# Design review: a nanobody against a TfoX N-terminal domain-containing protein

The target was a TfoX N-terminal domain-containing protein from unclassified Candidatus Gracilibacteria.

Target sequence, possibly a single domain: MKNQFPAFLEYFYYDILRDEARFSVKKLFGEWGIFENDKIFAICHDGEIFFRKNKFLDQSQENQFFYFGKGKKVFLPYFRVDEDIFEDFELLEKYISASVENKI

Starting nanobody, numbered sequentially along the chain: QVQLVETGGGLVQAGGSLRLSCAASGNIDSIFIMGWFRQAPGKQRELVAAIMYGGVTNYADSVKGRFTISRDNTKGSVYLQMNSLKPEDTAVYYCAANVNRENFFRFDYWGRGTQVTVSS

Predicted complex (target, then binder):
């Protein structure tokens, strides 16, 4: 499982979240999905963590995750977070909860 | 809302080829990802190949280089070209579709499956 993890994802999953009963990760299309109890709240792309859209995020397009499809940007509702939130457990929990509550 | 029908399964000798087709109907404009899963008796269903809006593909390691997924968005069709087939590829193959860009790891609609049997 640890093999092929981006370094920051390994830090985030094992050192920050630290709860494999509550959290899990899955890889698809080269992206790592990060889940709480089977509900996605974030993705890791190229070593950066993007949270599923919630009210606390800077939702400007420059922070929004996208991929290229046939030379064209395709935007998904995931946004870059300030890594400072990872040092504040209460704030991190608030962000996680908000991203999970945005039901699909 | 989306219905999926697989065709093209059958019996084939090892080393042979098959082409699976999946026709989507209903609200096909909502489809973000189409994919193929397979399930052998007594095993968990596993992703074989998927293709997302814009043509980006994903393959299971066990089929890389042998299988090719393609998609016709105007017809709502997805295809799986399976070459160099092995007995280990024997399974029921399911077409699946995702219509929710917020969770692209989840497939919302499934076909009934088509049997692929590879004999020695």
């Amino acid at each position: 499982m640890k093999n092929q993890f981006p370094a920051f994802l390994e830090y985030f999953y094992y050192d920050i979240l630290r709860d494999e009963a509550r959290f899990s990760v899955k890889k698809l299309f080269g992206e790592w999905g990060i889940f709480e109890n089977d509900k996605i709240f974030a993705i890791c792309h190229d070593g950066e963590i993007f949270f599923r859209k919630n009210k606390f995020l800077d939702q400007s397009q420059e922070n929004q995750f996208f991929y290229f499809g046939k030379g064209k940007k395709v935007f998904l509702p995931y946004f870059r977070v300030d890594e400072d939130i990872f040092e504040d457990f209460e704030l991190l929990e608030k962000y996680i909860s908000a991203s999970v509550e945005n039901k699909i | 809302q989306v219905q999926l029908v697989e065709t093209g399964g059958g019996l084939v000798q090892a080393g042979g080829s098959l082409r699976l087709s999946c026709a989507a109907s209903g609200n096909i404009d909502s489809i973000f990802i189409m994919g193929w899963f397979r399930q052998a008796p007594g095993k968990q269903r596993e992703l074989v190949a998927a293709i997302m809006y814009g043509g980006v593909t994903n393959y299971a390691d066990s089929v890389k280089g042998r299988f090719t997924i393609s998609r016709d968005n105007t017809k709502g069709s997805v295809y799986l070209q399976m070459n160099s087939l092995k007995p280990e590829d024997t399974a029921v193959y399911y077409c699946a579709a995702n219509v929710n860009r917020e969770n692209f790891f989840r497939f919302d609609y499934w076909g009934r499956g088509t049997q692929v049997t590879v004999s020695s």

However plausible they seem, all structures and binding effects described here were computed, not measured.

## Mutant 1

The changes were Phe32Leu in CDR1 and Gly54Ile and Val56Leu in CDR2. On the target, Phe32 had rested against Tyr67 and Leu76, Gly54 had made a backbone hydrogen bond with Lys70, and Val56 had touched Tyr67. The mutant was predicted to bind better and became the parent sequence.

Ile54 lay across target Tyr67, Phe68, Gly69, Lys72 and Val74, Leu56 added target Phe29, and Leu32 made only faint contact. The added nonpolar packing probably outweighed the loss of backbone bonds from binder positions 53 and 54.

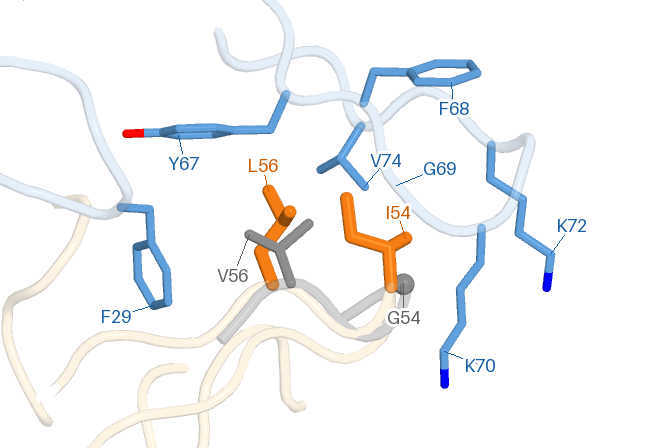
Gly54Ile and Val56Leu near Phe29, Tyr67 and Val74, with old side chains gray, new ones orange and target residues blue. Here and below, any dashes link polar atoms that lie close in one sampled model; some don't hold up in repeat predictions, and the text doesn't count them.

## Mutant 2

Leu56Phe replaced a contact with target Phe29 and Tyr67, while Asn103Pro, in CDR3, replaced a residue that grazed target Ile40 and Arg52. Predicted binding was far worse, with no reliable complex. The ring may have crowded its neighbors, or proline may have distorted the loop.

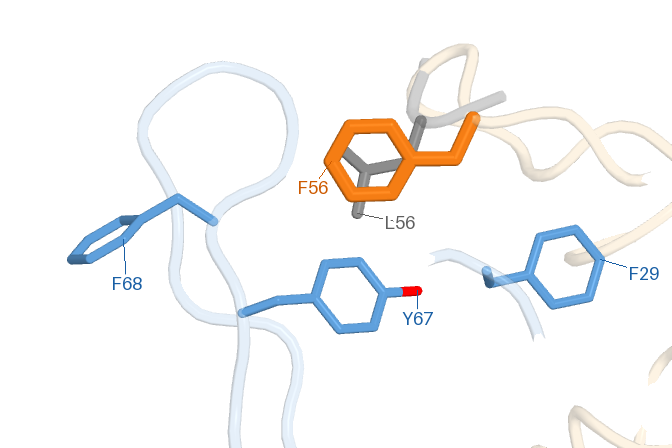
Leu56Phe beside target Phe29, Tyr67 and Phe68.

## Mutant 3

Ile54Val shortened the side chain on the target's Tyr67–Val74 stretch. It came with Phe104Leu and Phe105Glu in CDR3, where both rings had touched target Leu28 and Phe29, Phe104 also reaching Tyr67, Leu76 and Tyr78, and Phe105 reaching Lys26. The mutant was predicted to bind about as well as the parent sequence, which was kept.

Val54 and Leu104 covered less surface, but Glu105 formed a salt bridge with target Lys26, perhaps compensating.

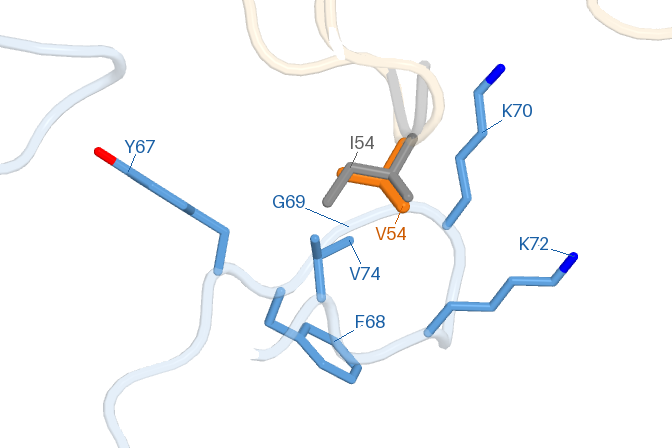
Ile54Val with target Tyr67, Gly69 and Val74.

## Mutant 4

Asn58Pro in CDR2 accompanied Phe105Glu. Asn58 had hydrogen-bonded to the backbone of target Phe29, and Phe105 had lain against target Lys26, Leu28 and Phe29. This pair was predicted to bind far worse and gave no dependable structure. Since mutant 3 tolerated Glu105, suspicion fell on proline, which cannot supply that side-chain bond.

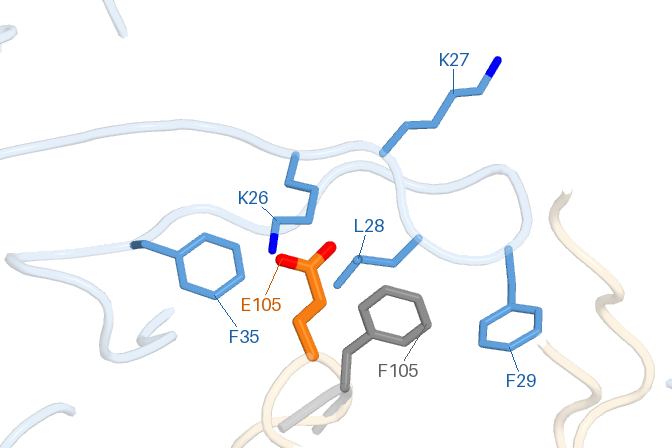
Phe105Glu near target Lys26, Leu28 and Phe29, overlaid on the parent's pose.

## Mutant 5

Leu56Ile altered the contact with target Phe29 and Tyr67. Glu102Tyr removed a CDR3 acid that had formed a salt bridge with target Arg52 and touched Pro77. Predicted binding was essentially unchanged, and the parent sequence stayed.

Ile56 kept the same partners. Tyr102 retained backbone bonds to target Arg52 and Tyr78 and spread onto Lys53 and Ile104, possibly making up for the missing charge.

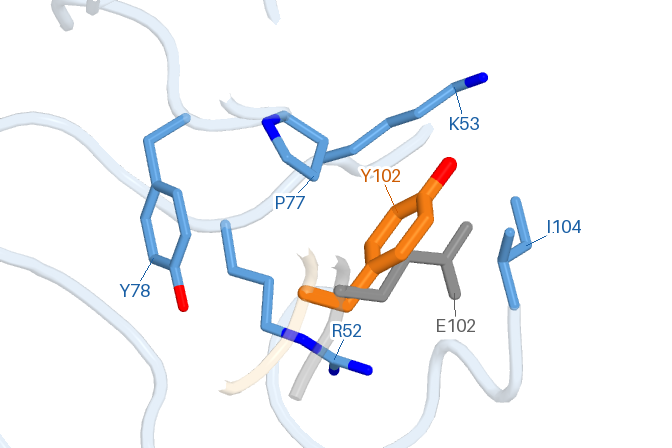
Glu102Tyr among target Arg52, Lys53, Pro77 and Ile104.

## Mutant 6

Glu102Leu took away the acid paired with target Arg52, and Phe104Trp enlarged the ring lying among target Phe29, Tyr67 and Leu76. The mutant was expected to bind far worse, and its placement was uncertain. Mutant 5 had managed without the salt bridge, so tryptophan's bulk was a plausible cause, though leucine may have contributed.

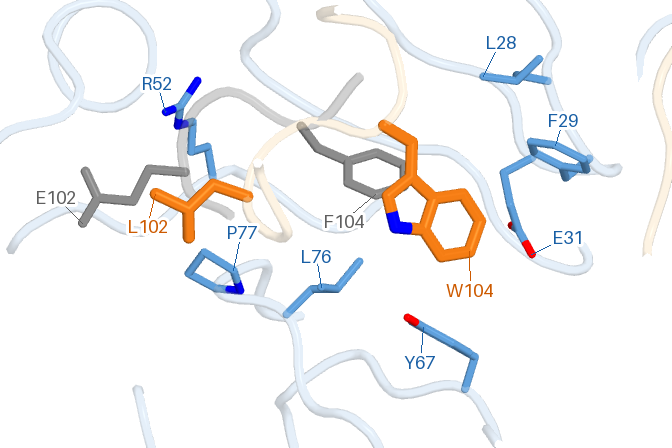
Phe104Trp and Glu102Leu with target Phe29, Arg52, Tyr67 and Leu76.

## Mutant 7

Met52Tyr in CDR2 was combined with Phe104Leu. Both old residues had contacted target Phe29 and Tyr67. The prediction was for far worse binding, without a credible complex. Leu104 had been accommodated in mutant 3, suggesting that a rigid tyrosine could not fit where flexible methionine did.

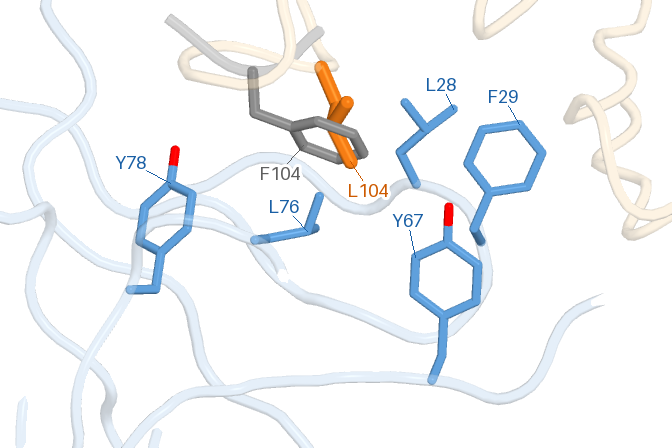
Phe104Leu near target Phe29, Tyr67 and Leu76.

## Mutant 8

Leu32Ala and Ile51Phe changed peripheral residues: Leu32 had brushed target Val74 and Leu76, and Ile51, in CDR2, had brushed Phe29. The mutant was predicted to bind far worse and could not be placed reliably. Such faint contacts did not explain the loss, although Phe51 might have disturbed the nanobody's own packing.

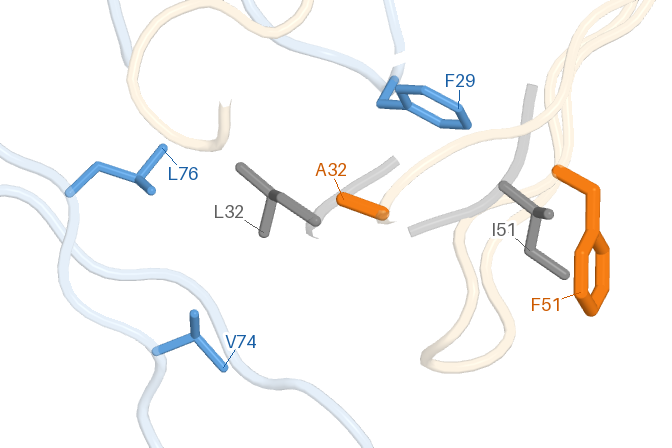
Leu32Ala and Ile51Phe with target Phe29, Val74 and Leu76.

## Mutant 9

Gly55Ser added a side chain in CDR2 where glycine had skimmed target Lys70. Phe105Tyr added a hydroxyl to the ring against target Lys26, Leu28 and Phe29. Together they were predicted to bind far worse, leaving no trustworthy pose. The turn may have needed glycine's backbone freedom, but this mutant could not separate the changes.

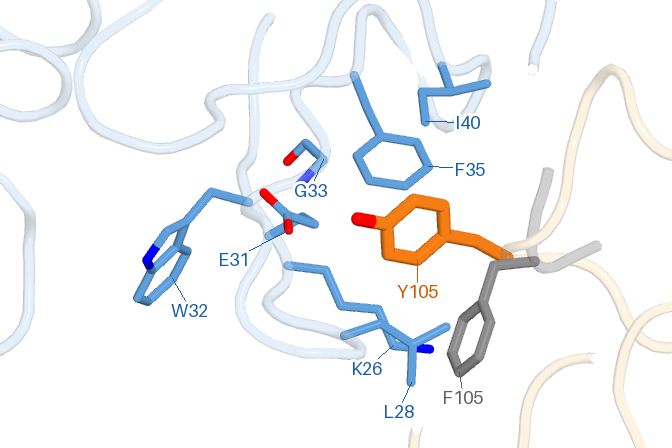
Phe105Tyr near target Lys26, Glu31, Gly33 and Phe35.

## Mutant 10

Ile33Asn in CDR1 was paired with Phe105Glu. Both old side chains had touched target Phe29, with Phe105 also meeting Lys26 and Leu28. Far worse binding was predicted, and no convincing complex emerged. Making both residues polar probably deprived that aromatic ring of nonpolar cover.

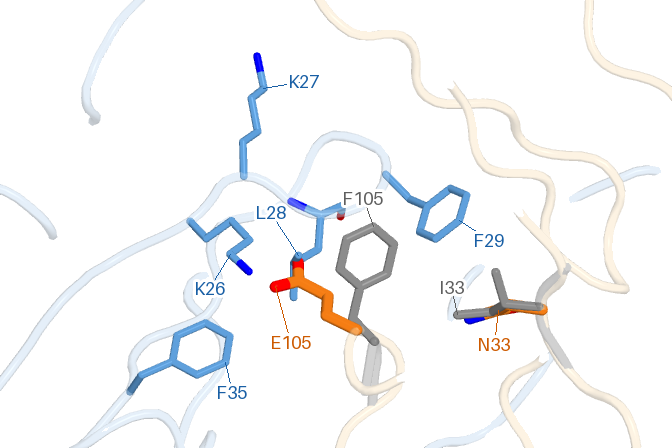
Phe105Glu and Ile33Asn around target Leu28 and Phe29, superimposed on the parent's pose.

## Mutant 11

The changes were Leu56Met and Thr57Ser in CDR2. Leu56 had sat against target Phe29 and Tyr67, while Thr57 had only grazed Phe29. This mutant was predicted to bind worse. Both replacements kept the same partners, so the contacts offered no explanation; greater flexibility was one possibility.

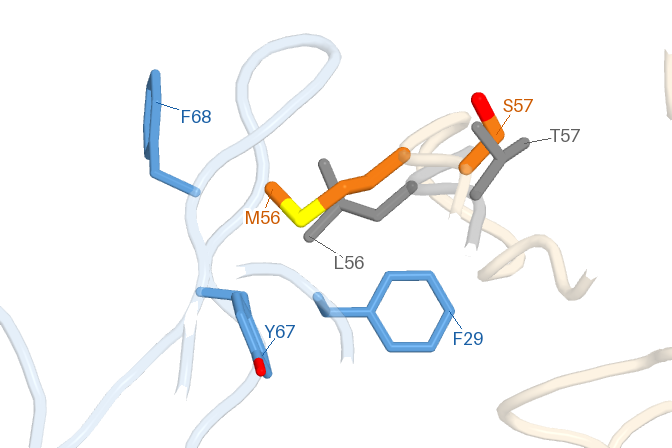
Leu56Met and Thr57Ser beside target Phe29 and Tyr67.

## Mutant 12

Leu32Pro replaced a light contact with target Val74 and Leu76, and Ala50Tyr enlarged a small CDR2 residue against target Phe29. Binding was predicted to be far worse, with the arrangement unresolved. Tyrosine may have collided with Phe29, or proline may have bent CDR1.

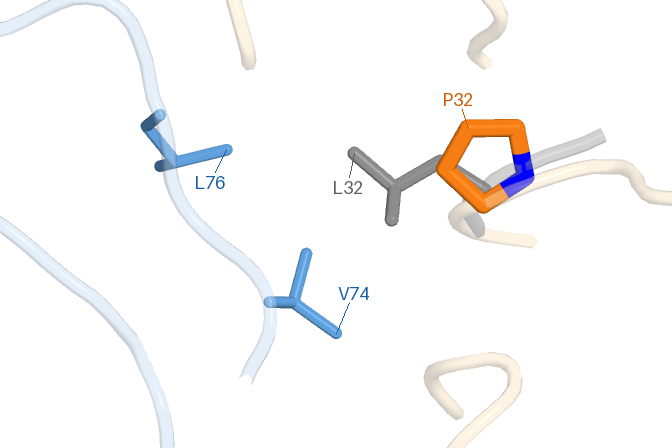
Leu32Pro near target Val74 and Leu76, laid onto the parent's pose.

## Mutant 13

Glu102Asp shortened the acid paired with target Arg52. Phe104Pro removed the ring touching target Leu28, Phe29, Tyr67, Leu76 and Tyr78. The mutant was predicted to bind better and took over as the parent sequence.

Asp102 kept the salt bridge and the backbone bond to target Tyr78, while Pro104 touched only Leu76. Lost contacts could hardly explain a gain, but proline may have stiffened CDR3 in a suitable shape. In this complex, binder Phe105 also reached target Gly33, Phe35 and Ile40.

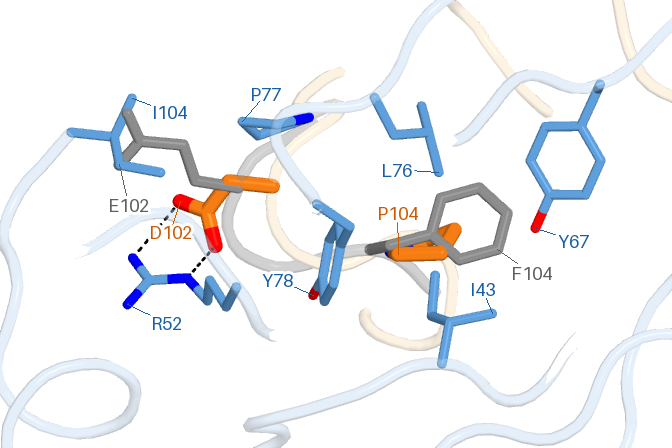
Phe104Pro and Glu102Asp with target Arg52, Leu76 and Tyr78.

## Mutant 14

Asn58Ile and Asp102Ile put hydrocarbon in place of the hydrogen bond to target Phe29 and the salt bridge to target Arg52. The result was far worse predicted binding and no reliable structure. Removing both polar anchors together was the likely reason.

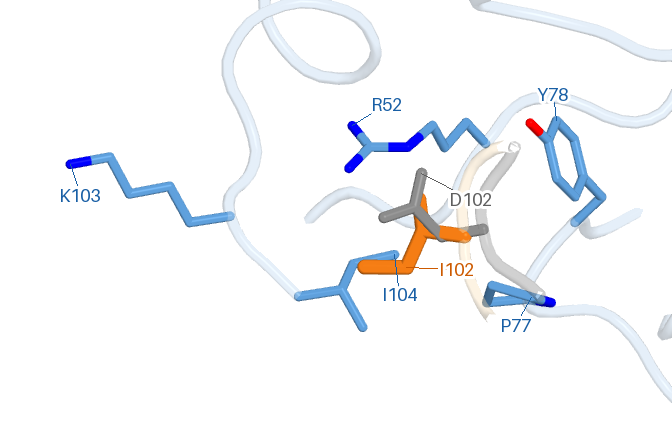
Asp102Ile near target Arg52, Pro77 and Tyr78, overlaid on the parent's pose.

## Mutant 15

Ala50Val enlarged a residue then only brushing target Phe29. Asn58Trp replaced one that touched target Leu28 and bonded to the Phe29 backbone. The mutant was predicted to bind far worse. Both new residues packed against Phe29, but the hydrogen bond and Leu28 contact were gone, and extra bulk apparently could not replace them.

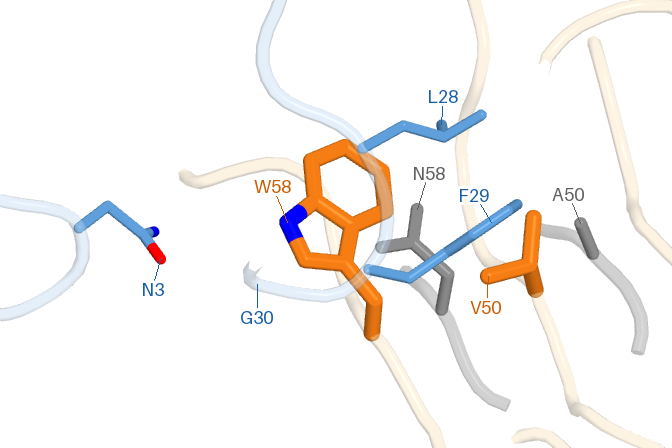
Asn58Trp and Ala50Val around target Leu28, Phe29 and Gly30.

## Mutant 16

Asn58Asp changed the residue bonded to the target Phe29 backbone. Phe105Tyr altered the ring among target Lys26, Lys27, Leu28, Gly33, Phe35 and Ile40. Better binding was predicted, and this became the parent sequence.

Asp58 preserved its predecessor's contacts. Tyr105 kept the packing and added hydrogen bonds to the backbone of target Glu31 and Gly33, a plausible source of the gain. Its different fate in mutant 9 may have reflected Ser55 or the earlier CDR3 sequence.

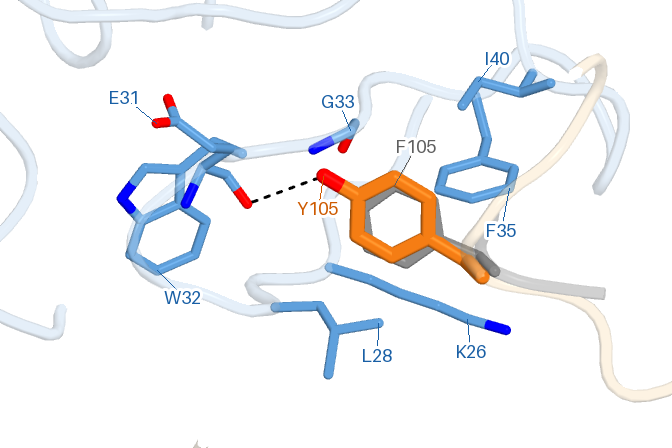
Phe105Tyr with target Glu31, Gly33, Phe35 and Ile40.

## Mutant 17

This mutant combined Leu56Val, Arg101Glu and Tyr105Pro. On the target, Leu56 had touched Phe29, Tyr67 and Phe68, Arg101 in CDR3 had leaned on Leu76, and Tyr105 had both packed and hydrogen-bonded around Gly33. It was predicted to bind far worse and yielded no credible pose. Losing tyrosine was the most obvious cause, though the charge reversal and shorter valine may have contributed.

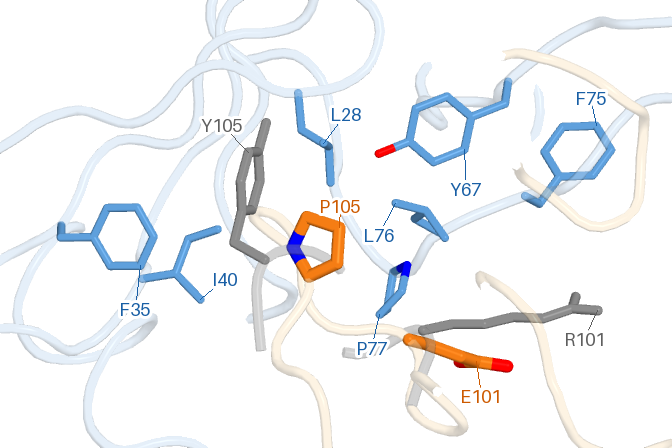
Tyr105Pro and Arg101Glu near target Phe35, Ile40 and Leu76, placed on the parent's pose.

## Mutant 18

Ile54Leu reshaped the side chain on the target's Tyr67–Val74 stretch, and Asp58Lys replaced the residue bonded to target Phe29. Predicted binding was far worse, with no dependable complex. Long, positive lysine probably could not reproduce the short hydrogen bond, although leucine's effect was not isolated.

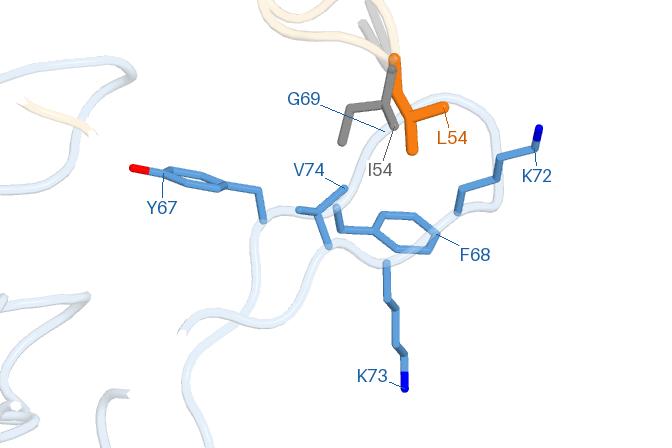
Ile54Leu near target Tyr67, Phe68 and Val74, superimposed on the parent's pose.

## What the target wants from a binder

Mutant 16 was the best design, with a confidently modelled interface and far better predicted binding than the start. It carried Phe32Leu, Gly54Ile, Val56Leu, Asn58Asp, Glu102Asp, Phe104Pro and Phe105Tyr.

Final sequence: QVQLVETGGGLVQAGGSLRLSCAASGNIDSILIMGWFRQAPGKQRELVAAIMYIGLTDYADSVKGRFTISRDNTKGSVYLQMNSLKPEDTAVYYCAANVNRDNPYRFDYWGRGTQVTVSS

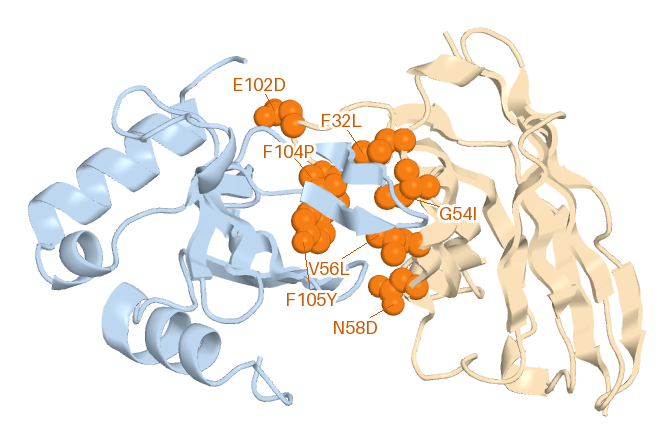
The final complex, with the target pale blue, the binder pale orange and the changed side chains as orange spheres.

The predictions favored nonpolar cover for target Phe29 and Tyr67, supplied by binder Ile33, small Ala50, flexible Met52 and branched Leu56, with Ile54 extending toward target Val74. Binder position 58 suited a short polar residue, Asn or Asp, bonded to the Phe29 backbone.

In CDR3, they favored Asp102 against target Arg52, compact Pro104 on target Leu76, and Tyr105 packing by target Phe35 and Ile40 while bonding to the Glu31 and Gly33 backbone. Tyr102 and Glu105 were tolerated in some combinations.

The changes to avoid, judging by predicted binding, were large rings at binder positions 50–52, 56 and 58, tryptophan at 104, a polar residue at 33, loss of Gly55 or the position 58 hydrogen bond, and proline at 32, 103 or 105. Every mutant combined changes, so these single-position preferences remain inferences.